A serine set among acidic side chains marks the binding site on this target, a cytoplasmic protein from Enterobacteriaceae (possibly a single domain of it). The binder is a 122-residue nanobody. All structures and binding changes described here are computed predictions, not measurements.

Target sequence: MVDNIEQQVYELVRPYAGTYLFNIKQVELTPEIDLDTDLSIDELEAEDLMNKFFEELNVERGNFRIETYFPNHPFSWHPFKKTEPVPVPDFTISMLIESAKAGKWLYD

Starting nanobody: QVQLVESGGGSVQPGESLRLSCQASGRLSDVLRVAWYRQAPGKQRELVARITRNGVIRYGDSAWGRFTISRDNTRNTVYLQMTSLNVEDTAVYYCNGVPRSSVDPGIKLEYWGRGTQVTVSS

Predicted structure:
């Protein structure tokens, strides 16, 4: 039997993954898919998706904040600096699946 | 390690077109996602367009229907073709990218360019 929770997560993500120009094939969803780097999901879409995830799958939000995965500088831009990379945590379908199985968001 | 350099900015009149380039110092095929953002003075940085290594594209609301993002791995460059420009498109445009390899498990590194100025004025 296919894992029901895993299938529910794929169904929740699919509407955000399927927007392409012309007759583009549906992106195959796997646990390793990153919402940003594989699906190009932006912060607003990700926030909407995660709100549905917590509500529809009855997952406790815990310490989840969208800014963890879409960091920005909300009050100011810093016009000069050596261009240093910004660390950003992975944001994968497996993280959603494991949190749904646990009933709470597992990542800080 | 990847460095990203924007070019192609400048001053244009409303209704004109401009093409921005974001050139990667390493192999662009090793960059999972490249994006264009912009920031006007006094405003928050906003998404313009994103393209993944596999060709998945997303446009911000302000860019939809007017701008086109494309990726040329042989030239290690991502382009942003902007048409029908208006004064509200005046901003610094930033390229960013996330390369495939990371030293730390569970953490990606997001690299930012220094930006290129686009000014639209009559």
């Amino acid at each position: 039997m296919v894992d029901n929770i895993e299938q529910q997560v794929y169904e929740l993500v699919r509407p955000y993954a399927g927007t392409y120009l012309f007759n583009i094939k549906q992106v195959e969803l796997t646990p390793e898919i990153d919402l940003d780097t594989d699906l190009s999901i932006d912060e607003l879409e990700a926030e909407d998706l995660m709100n549905k995830f917590f509500e529809e799958l009855n997952v406790e939000r815990g310490n989840f904040r969208i800014e963890t995965y879409f960091p920005n500088h909300p009050f100011s831009w810093h016009p000069f600096k050596k261009t240093e990379p910004v660390p950003v945590p992975d944001f994968t379908i497996s993280m959603l699946i494991e949190s749904a199985k646990a009933g709470k968001w597992l990542y800080d | 390690q990847v460095q990203l350099v924007e070019s192609g900015g400048g001053s244009v009149q409303p209704g004109e077109s401009l093409r921005l380039s974001c050139q990667a110092s390493g192999r662009l095929s090793d960059v999972l996602r490249v994006a264009w953002y912009r920031q006007a003075p006094g405003k928050q940085r906003e998404l313009v367009a994103r393209i993944t290594r596999n060709g998945v594209i997303r446009y911000g609301d302000s860019a939809w229907g007017r701008f086109t993002i494309s990726r040329d791995n042989t030239r290690n460059t991502v382009y942003l073709q902007m048409t029908s420009l208006n004064v509200e498109d005046t901003a610094v445009y930033y390229c960013n990218g996330v390369p495939r390899s990371s030293v730390d498990p569970g953490i990606k590194l997001e690299y930012w360019g220094r930006g290129t100025q686009v000014t639209v004025s009559s």

Numbering is sequential along each chain and follows no antibody scheme. Initially, binder Arg33 and Arg50 form salt bridges with target Asp36, binder Arg58 with target Glu45, and binder Lys108 with target Asp34. CDR2 surrounds target Ser40, while CDR3 pairs with the backbone of target Val86, Val88 and Asp90. Each mutant is made from the parent sequence, the best nanobody up to that point.

## Mutant 1

The predicted affinity of Ile57Val probably rises above that of the parent sequence. Ile57 has no stable target contact, whereas Val57 makes a main-chain hydrogen bond with target Thr19, and binder Val56 settles against target Gly18 and Thr19. The smaller side chain may let CDR2 approach this loop more closely. The mutation is kept.

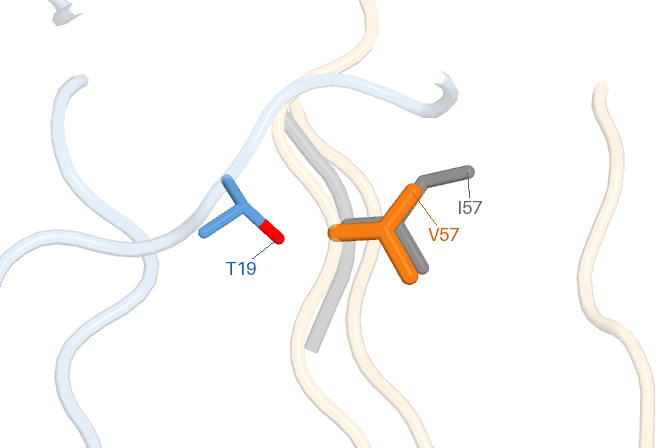
Ile57Val beside target Thr19, with the old side chain gray, the new one orange and the target blue. Here and below, any dashes link polar atoms that lie close in one sampled model; some don't hold up in repeat predictions, and the text doesn't count them.

## Mutant 2

Ile51Leu + Gly55Glu is a predicted gain for binding. Gly55 only grazes the target, but Glu55 forms a main-chain hydrogen bond with target Leu21. Position 51 stays marginal. Binder Arg50 also gains a bond to the backbone of target Ile41. Extended backbone pairing may explain the gain, although neither mutation is tested alone. Both are carried forward.

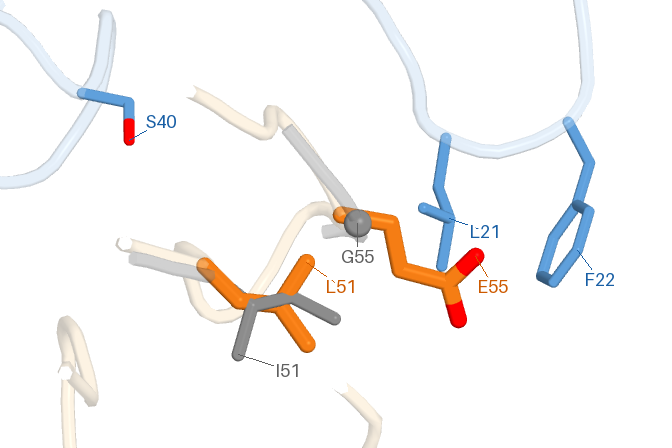
Gly55Glu and Ile51Leu with target Leu21, Phe22 and Ser40.

## Mutant 3

After Arg50Asn + Arg58Trp + Ile107Leu + Lys108Tyr, computed affinity is greatly reduced. The mutant cannot be placed reliably on the target, so its contacts are unknown. It lacks the basic side chains that pair with target Asp36, Glu45 and Asp34, a plausible cost on so acidic a surface. The parent sequence stands.

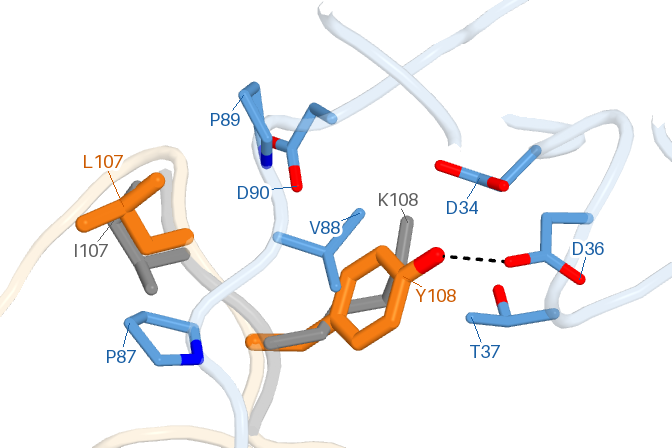
Lys108Tyr and Ile107Leu with target Asp34, Asp36, Thr37 and Pro87 through Asp90.

## Mutant 4

With Val103Asp, modelled binding deteriorates. Neither residue at this CDR3 position holds a target contact, and binder Tyr37 and Arg50 actually gain interactions with target Asp42. The contacts do not explain the loss, though added negative charge may be unfavorable against an acidic target. Val103 is retained.

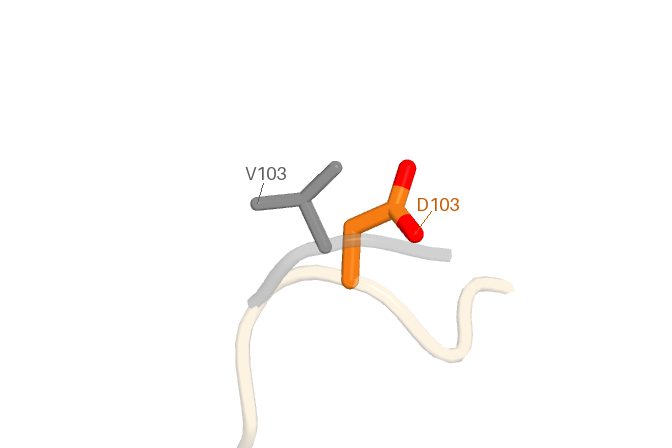
Val103Asp, with no target residue near enough to draw.

## Mutant 5

Leu51Ile + Pro99Arg + Asp104Arg + Glu110Met is expected to bind more avidly than the parent sequence. Met110 preserves the main-chain bond of Glu110 to target Val86 and adds nonpolar packing against target Pro71, Val86 and Val88. Arg104 now brushes target Pro87, position 99 remains out of contact, and the restored Ile51 stays marginal. Binder Tyr37 gains a hydrogen bond, and Arg50 a salt bridge, with target Asp42. Better packing and a more positive CDR3 may both contribute, but their effects are not separated. All four mutations are kept.

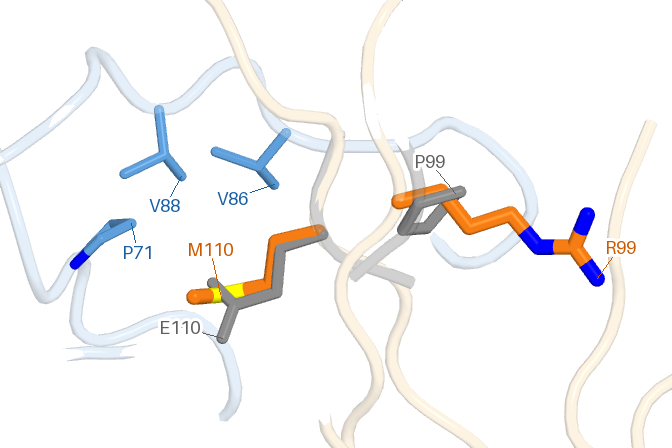
Glu110Met and Pro99Arg with target Pro71, Val86 and Val88.

## Mutant 6

The predicted affinity of Ser102Pro probably stays level with that of the parent sequence. Neither serine nor proline engages the target consistently, suggesting that this part of CDR3 tolerates a stiffer backbone. The mutation is not adopted.

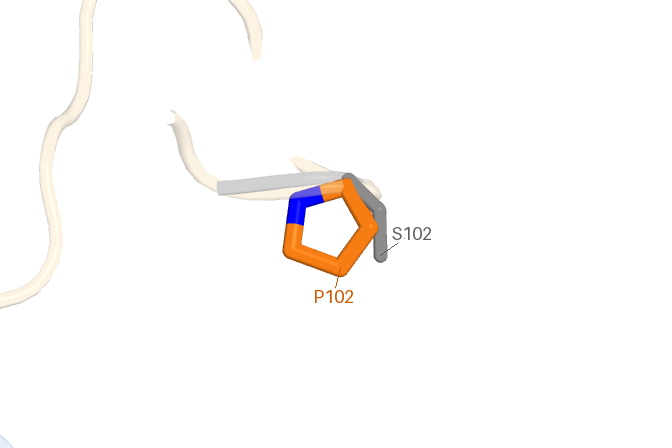
Ser102Pro, with no target residue in drawing range.

## Mutant 7

Arg50Tyr + Thr52Ser + Gly106Arg + Ile107Ala is a predicted loss for binding. Tyr50 hydrogen-bonds to target Asp36 but cannot reproduce the arginine's salt bridges with Asp36 and Asp42. The smaller Ser52 loosens its contact with target Thr37 and Ser40, and Ala107 gives up packing against target Pro87 and Pro89. Arg106 keeps the main-chain bond to target Asp90. Lost charge pairing and thinner packing could each contribute. The set is discarded.

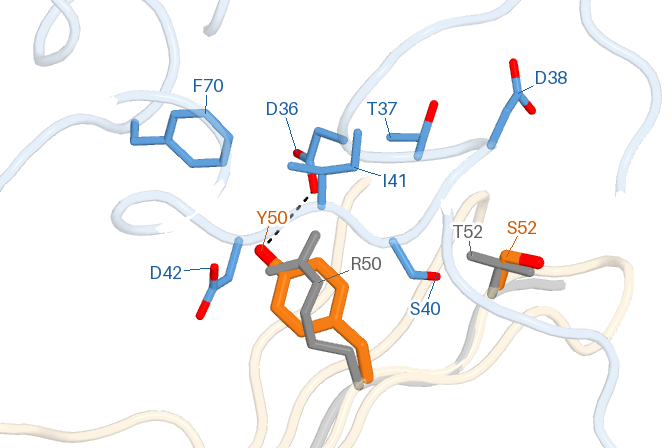
Arg50Tyr and Thr52Ser with target residues including Asp36, Thr37, Ser40 and Asp42.

## Mutant 8

After Arg33Trp + Arg50Ala + Asn54Tyr + Ile107Val, computed affinity is sharply reduced. Trp33 rests on target Thr37 and Ser40 without the former salt bridge to Asp36, Ala50 makes no lasting contact, and Val107 only skims the target. The nanobody shifts, and Tyr54 gains packing against target Val27, Ile33 and Asp38, apparently too little to offset the losses. None is kept.

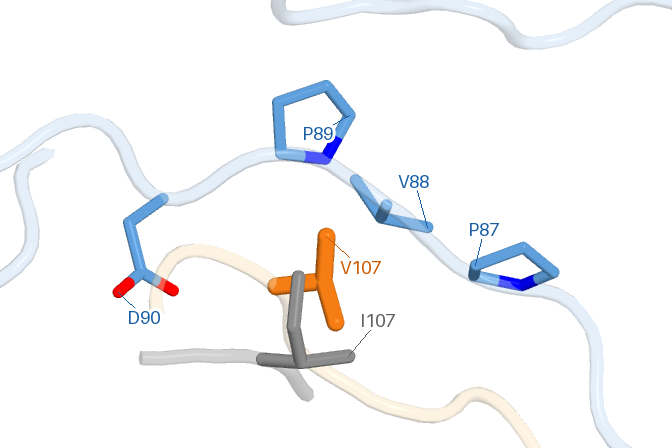
Ile107Val with target Pro87, Val88, Pro89 and Asp90.

## Mutant 9

With Arg50His + Ile51Tyr + Val57Ala + Leu109Ile, modelled binding deteriorates severely. His50 still lies against target Ser40 and Asp42 but forms no salt bridge, consistent with a shorter, mostly neutral side chain. Ala57 loses the main-chain bond to target Thr19, so shrinking this position further does not seem to help. Tyr51 remains marginal, and Ile109 still meets target Pro87. The parent sequence is unchanged.

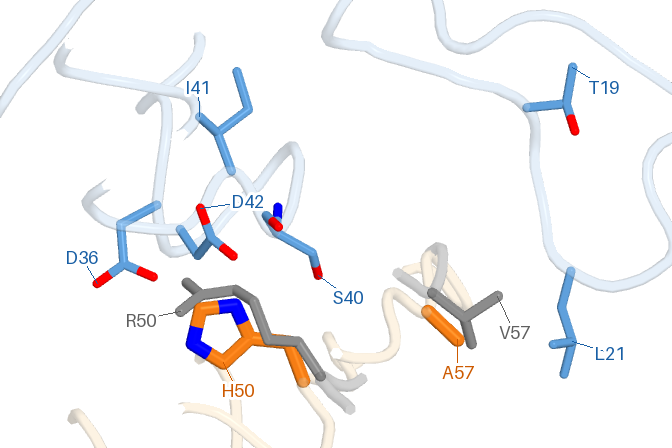
Arg50His and Val57Ala with target Thr19, Leu21, Asp36 and Ser40 through Asp42.

## Mutant 10

Ser101Asp + Ser102Pro is expected to bind about as well as the parent sequence. Neither position has a stable target contact before or after. An added aspartate is tolerated here, so net charge alone is unlikely to explain Val103Asp. The pair is not carried forward.

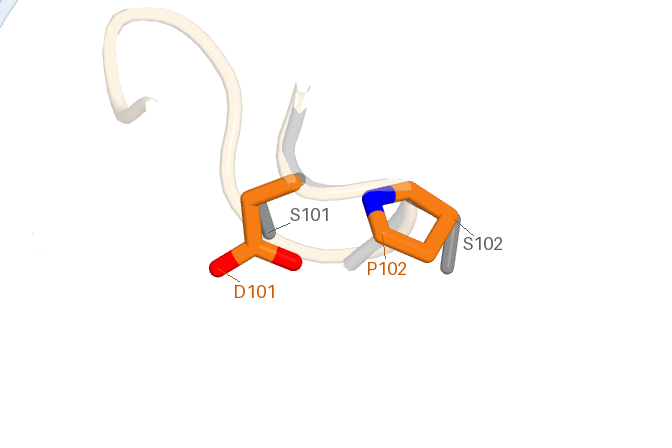
Ser101Asp and Ser102Pro, with no target residue close enough to show.

## Mutant 11

The predicted affinity of Arg58Val + Arg100Lys probably sinks far below that of the parent sequence. Val58 still touches target Ser40 but loses the arginine's salt bridge with target Glu45 and its hydrogen bonds to the backbone of target Tyr16 and Ser40. Lys100, although positive, does not maintain the salt bridge of Arg100 with target Asp90. Arginine's reach may matter at both positions, and both arginines stay.

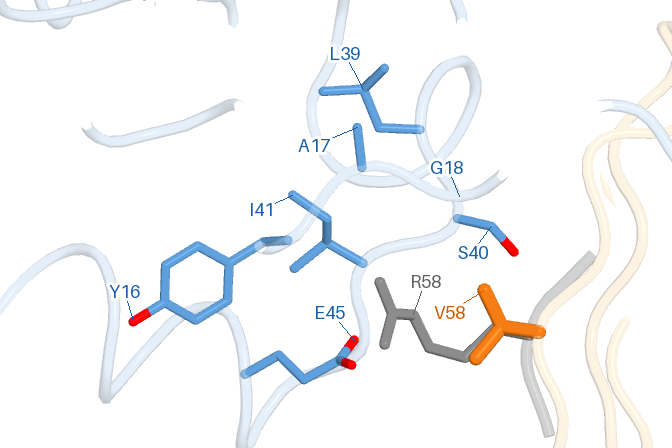
Arg58Val with target residues including Tyr16, Ser40 and Glu45.

## Mutant 12

Arg50His + Ile51Val + Arg100Lys + Arg104Gly is a large predicted loss for binding. Of the Arg50 network, His50 retains only packing against target Ser40. Lys100 disengages from target Asp90, which also loses its salt bridge with binder Lys108. Positions 51 and 104 have little contact to lose, so weakened charge pairing is the likelier cause. The set is dropped.

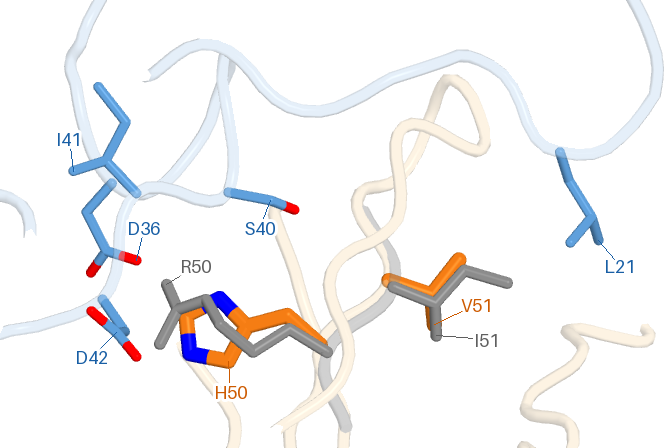
Arg50His and Ile51Val with target Leu21, Asp36 and Ser40 through Asp42.

## Mutant 13

After Arg50Tyr + Ile107Leu, computed affinity is greatly reduced. Tyr50 lies against target Ser40 and Asp42 without the arginine's salt bridges or hydrogen bonds. Leu107 reaches target Pro87 but no longer Pro89. Bulk seems a poor substitute for charge at position 50, though the altered branching at 107 may share the cost. Neither is adopted.

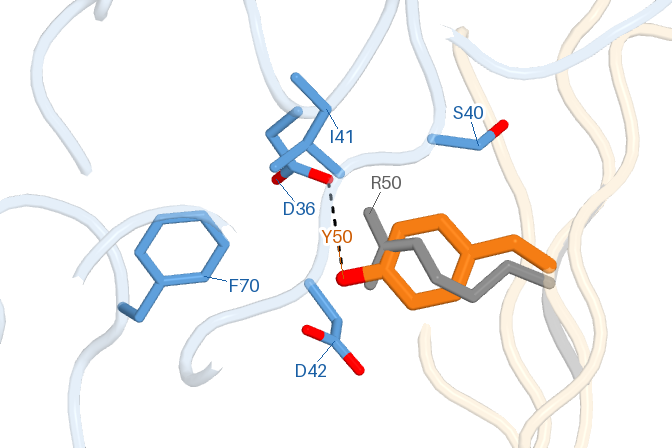
Arg50Tyr with target Asp36, Ser40, Ile41, Asp42 and Phe70.

## Mutant 14

With Val56Ile, modelled binding deteriorates. Val56 fits among target Gly18, Thr19, Tyr20, Val27 and Leu39, and its backbone hydrogen-bonds to target Ser40. Ile56 keeps only the contacts with Tyr20 and Val27, and target Asp42 loses its polar interactions with binder Tyr37 and Arg50. The pocket appears too snug for an extra carbon. Val56 is retained.

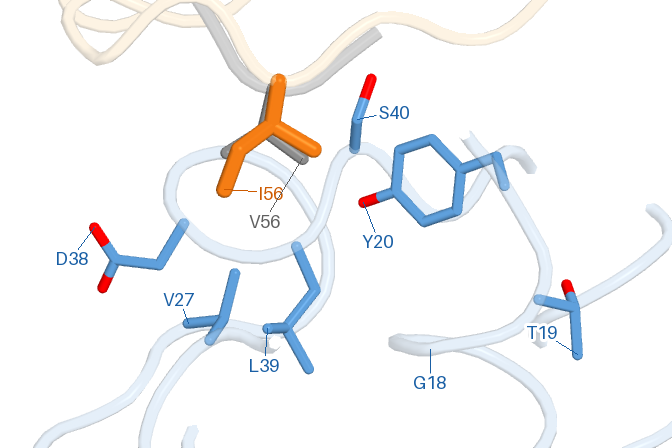
Val56Ile with target Gly18 through Tyr20, Val27 and Asp38 through Ser40.

## Mutant 15

Ile51Val + Thr52Val is expected to bind far less avidly than the parent sequence. Thr52 sits against target Thr37 and Ser40, whereas Val52 meets target Asp38 instead. Position 51 loses its faint contacts, and binder Arg50 its salt bridge with target Asp42. Because valine resembles threonine in shape, the missing hydroxyl may matter, but Ile51Val cannot be excluded. Both are discarded.

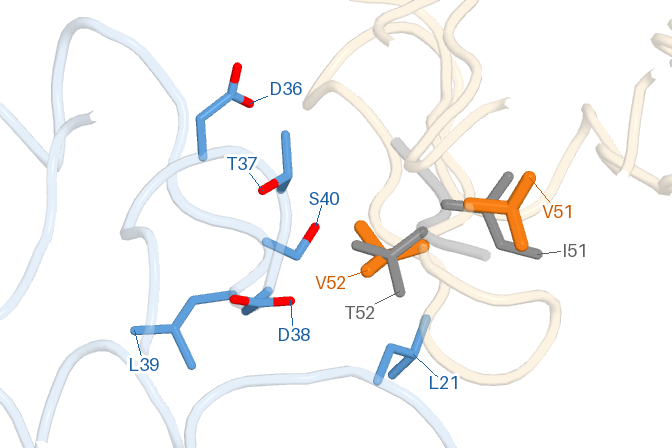
Thr52Val and Ile51Val with target Leu21 and Asp36 through Ser40.

## Mutant 16

The predicted affinity of Lys108Glu probably falls far below that of the parent sequence. Lys108 forms salt bridges with target Asp34 and Asp90. Glu108 keeps the main-chain bond to target Val88 but places a carboxylate near target Asp34, Asp36 and Asp90. As a single mutation, it argues strongly that attraction has turned to repulsion. Lys108 stays.

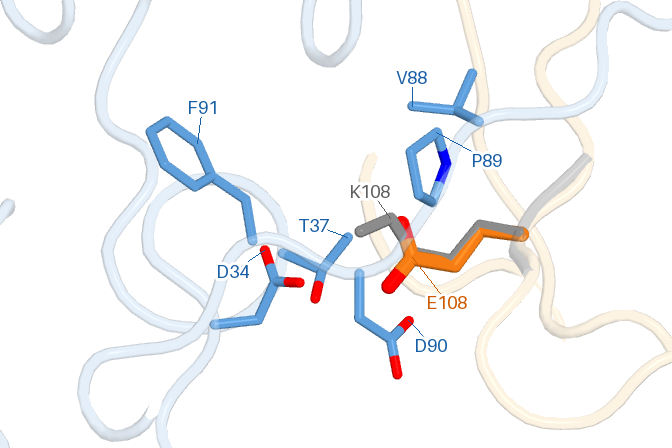
Lys108Glu with target Asp34, Thr37 and Val88 through Phe91.

## Mutant 17

Thr52Ile + Gly106Asp + Leu109Tyr + Tyr111Phe is a large predicted loss for binding. Ile52 extends its packing to target Asp38 and Leu39, Tyr109 adds target Pro85, and Phe111 keeps its contact with that proline. However, Asp106 loses the glycine's main-chain bond to target Asp90 and brings a like charge near it. This, or the missing hydroxyl at position 52, may outweigh the extra packing. None is kept.

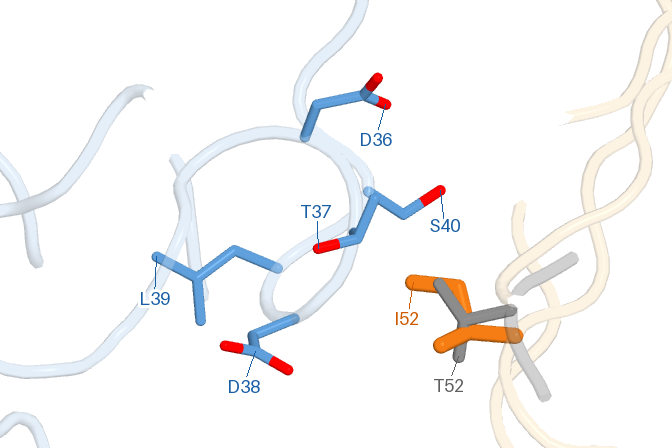
Thr52Ile with target Asp36 through Ser40.

## Final design and target preferences

The best design is mutant 5, which differs from the starting nanobody by Gly55Glu + Ile57Val + Pro99Arg + Asp104Arg + Glu110Met. Its predicted binding is far better than at the start, and its interface is modelled with confidence.

Final nanobody: QVQLVESGGGSVQPGESLRLSCQASGRLSDVLRVAWYRQAPGKQRELVARITRNEVVRYGDSAWGRFTISRDNTRNTVYLQMTSLNVEDTAVYYCNGVRRSSVRPGIKLMYWGRGTQVTVSS

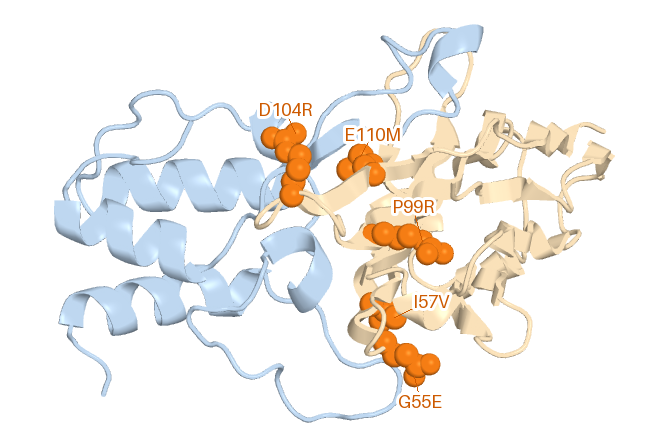
The final complex, with the target pale blue, the binder pale orange and side chains that differ from the start as orange spheres.

The predictions favor positive side chains placed directly against the target's carboxylates. Binder Lys108, paired with target Asp34 and Asp90, has the most direct support. Binder Arg50 spans target Asp36 and Asp42, and every mutant replacing it fares worse, although it is never changed alone. Binder Arg33, Arg58 and Arg100 pair with target Asp36, Glu45 and Asp90, respectively.

They also favor backbone pairing supported by closely fitted side chains. In CDR2, this means valine at 56 and 57 along target Gly18 through Leu21, and probably a polar threonine at 52. In CDR3, nonpolar Ile107, Leu109 and Met110 cover the target strand from Val86 to Pro89. Binder positions 101 and 102 tolerate the changes tried.

The changes to avoid, according to these predictions, are acidic residues at binder position 108, at 103 and possibly at 106, a larger side chain at 56, and exchanges of salt-bridging arginines for neutral residues, even aromatic ones that still touch the target.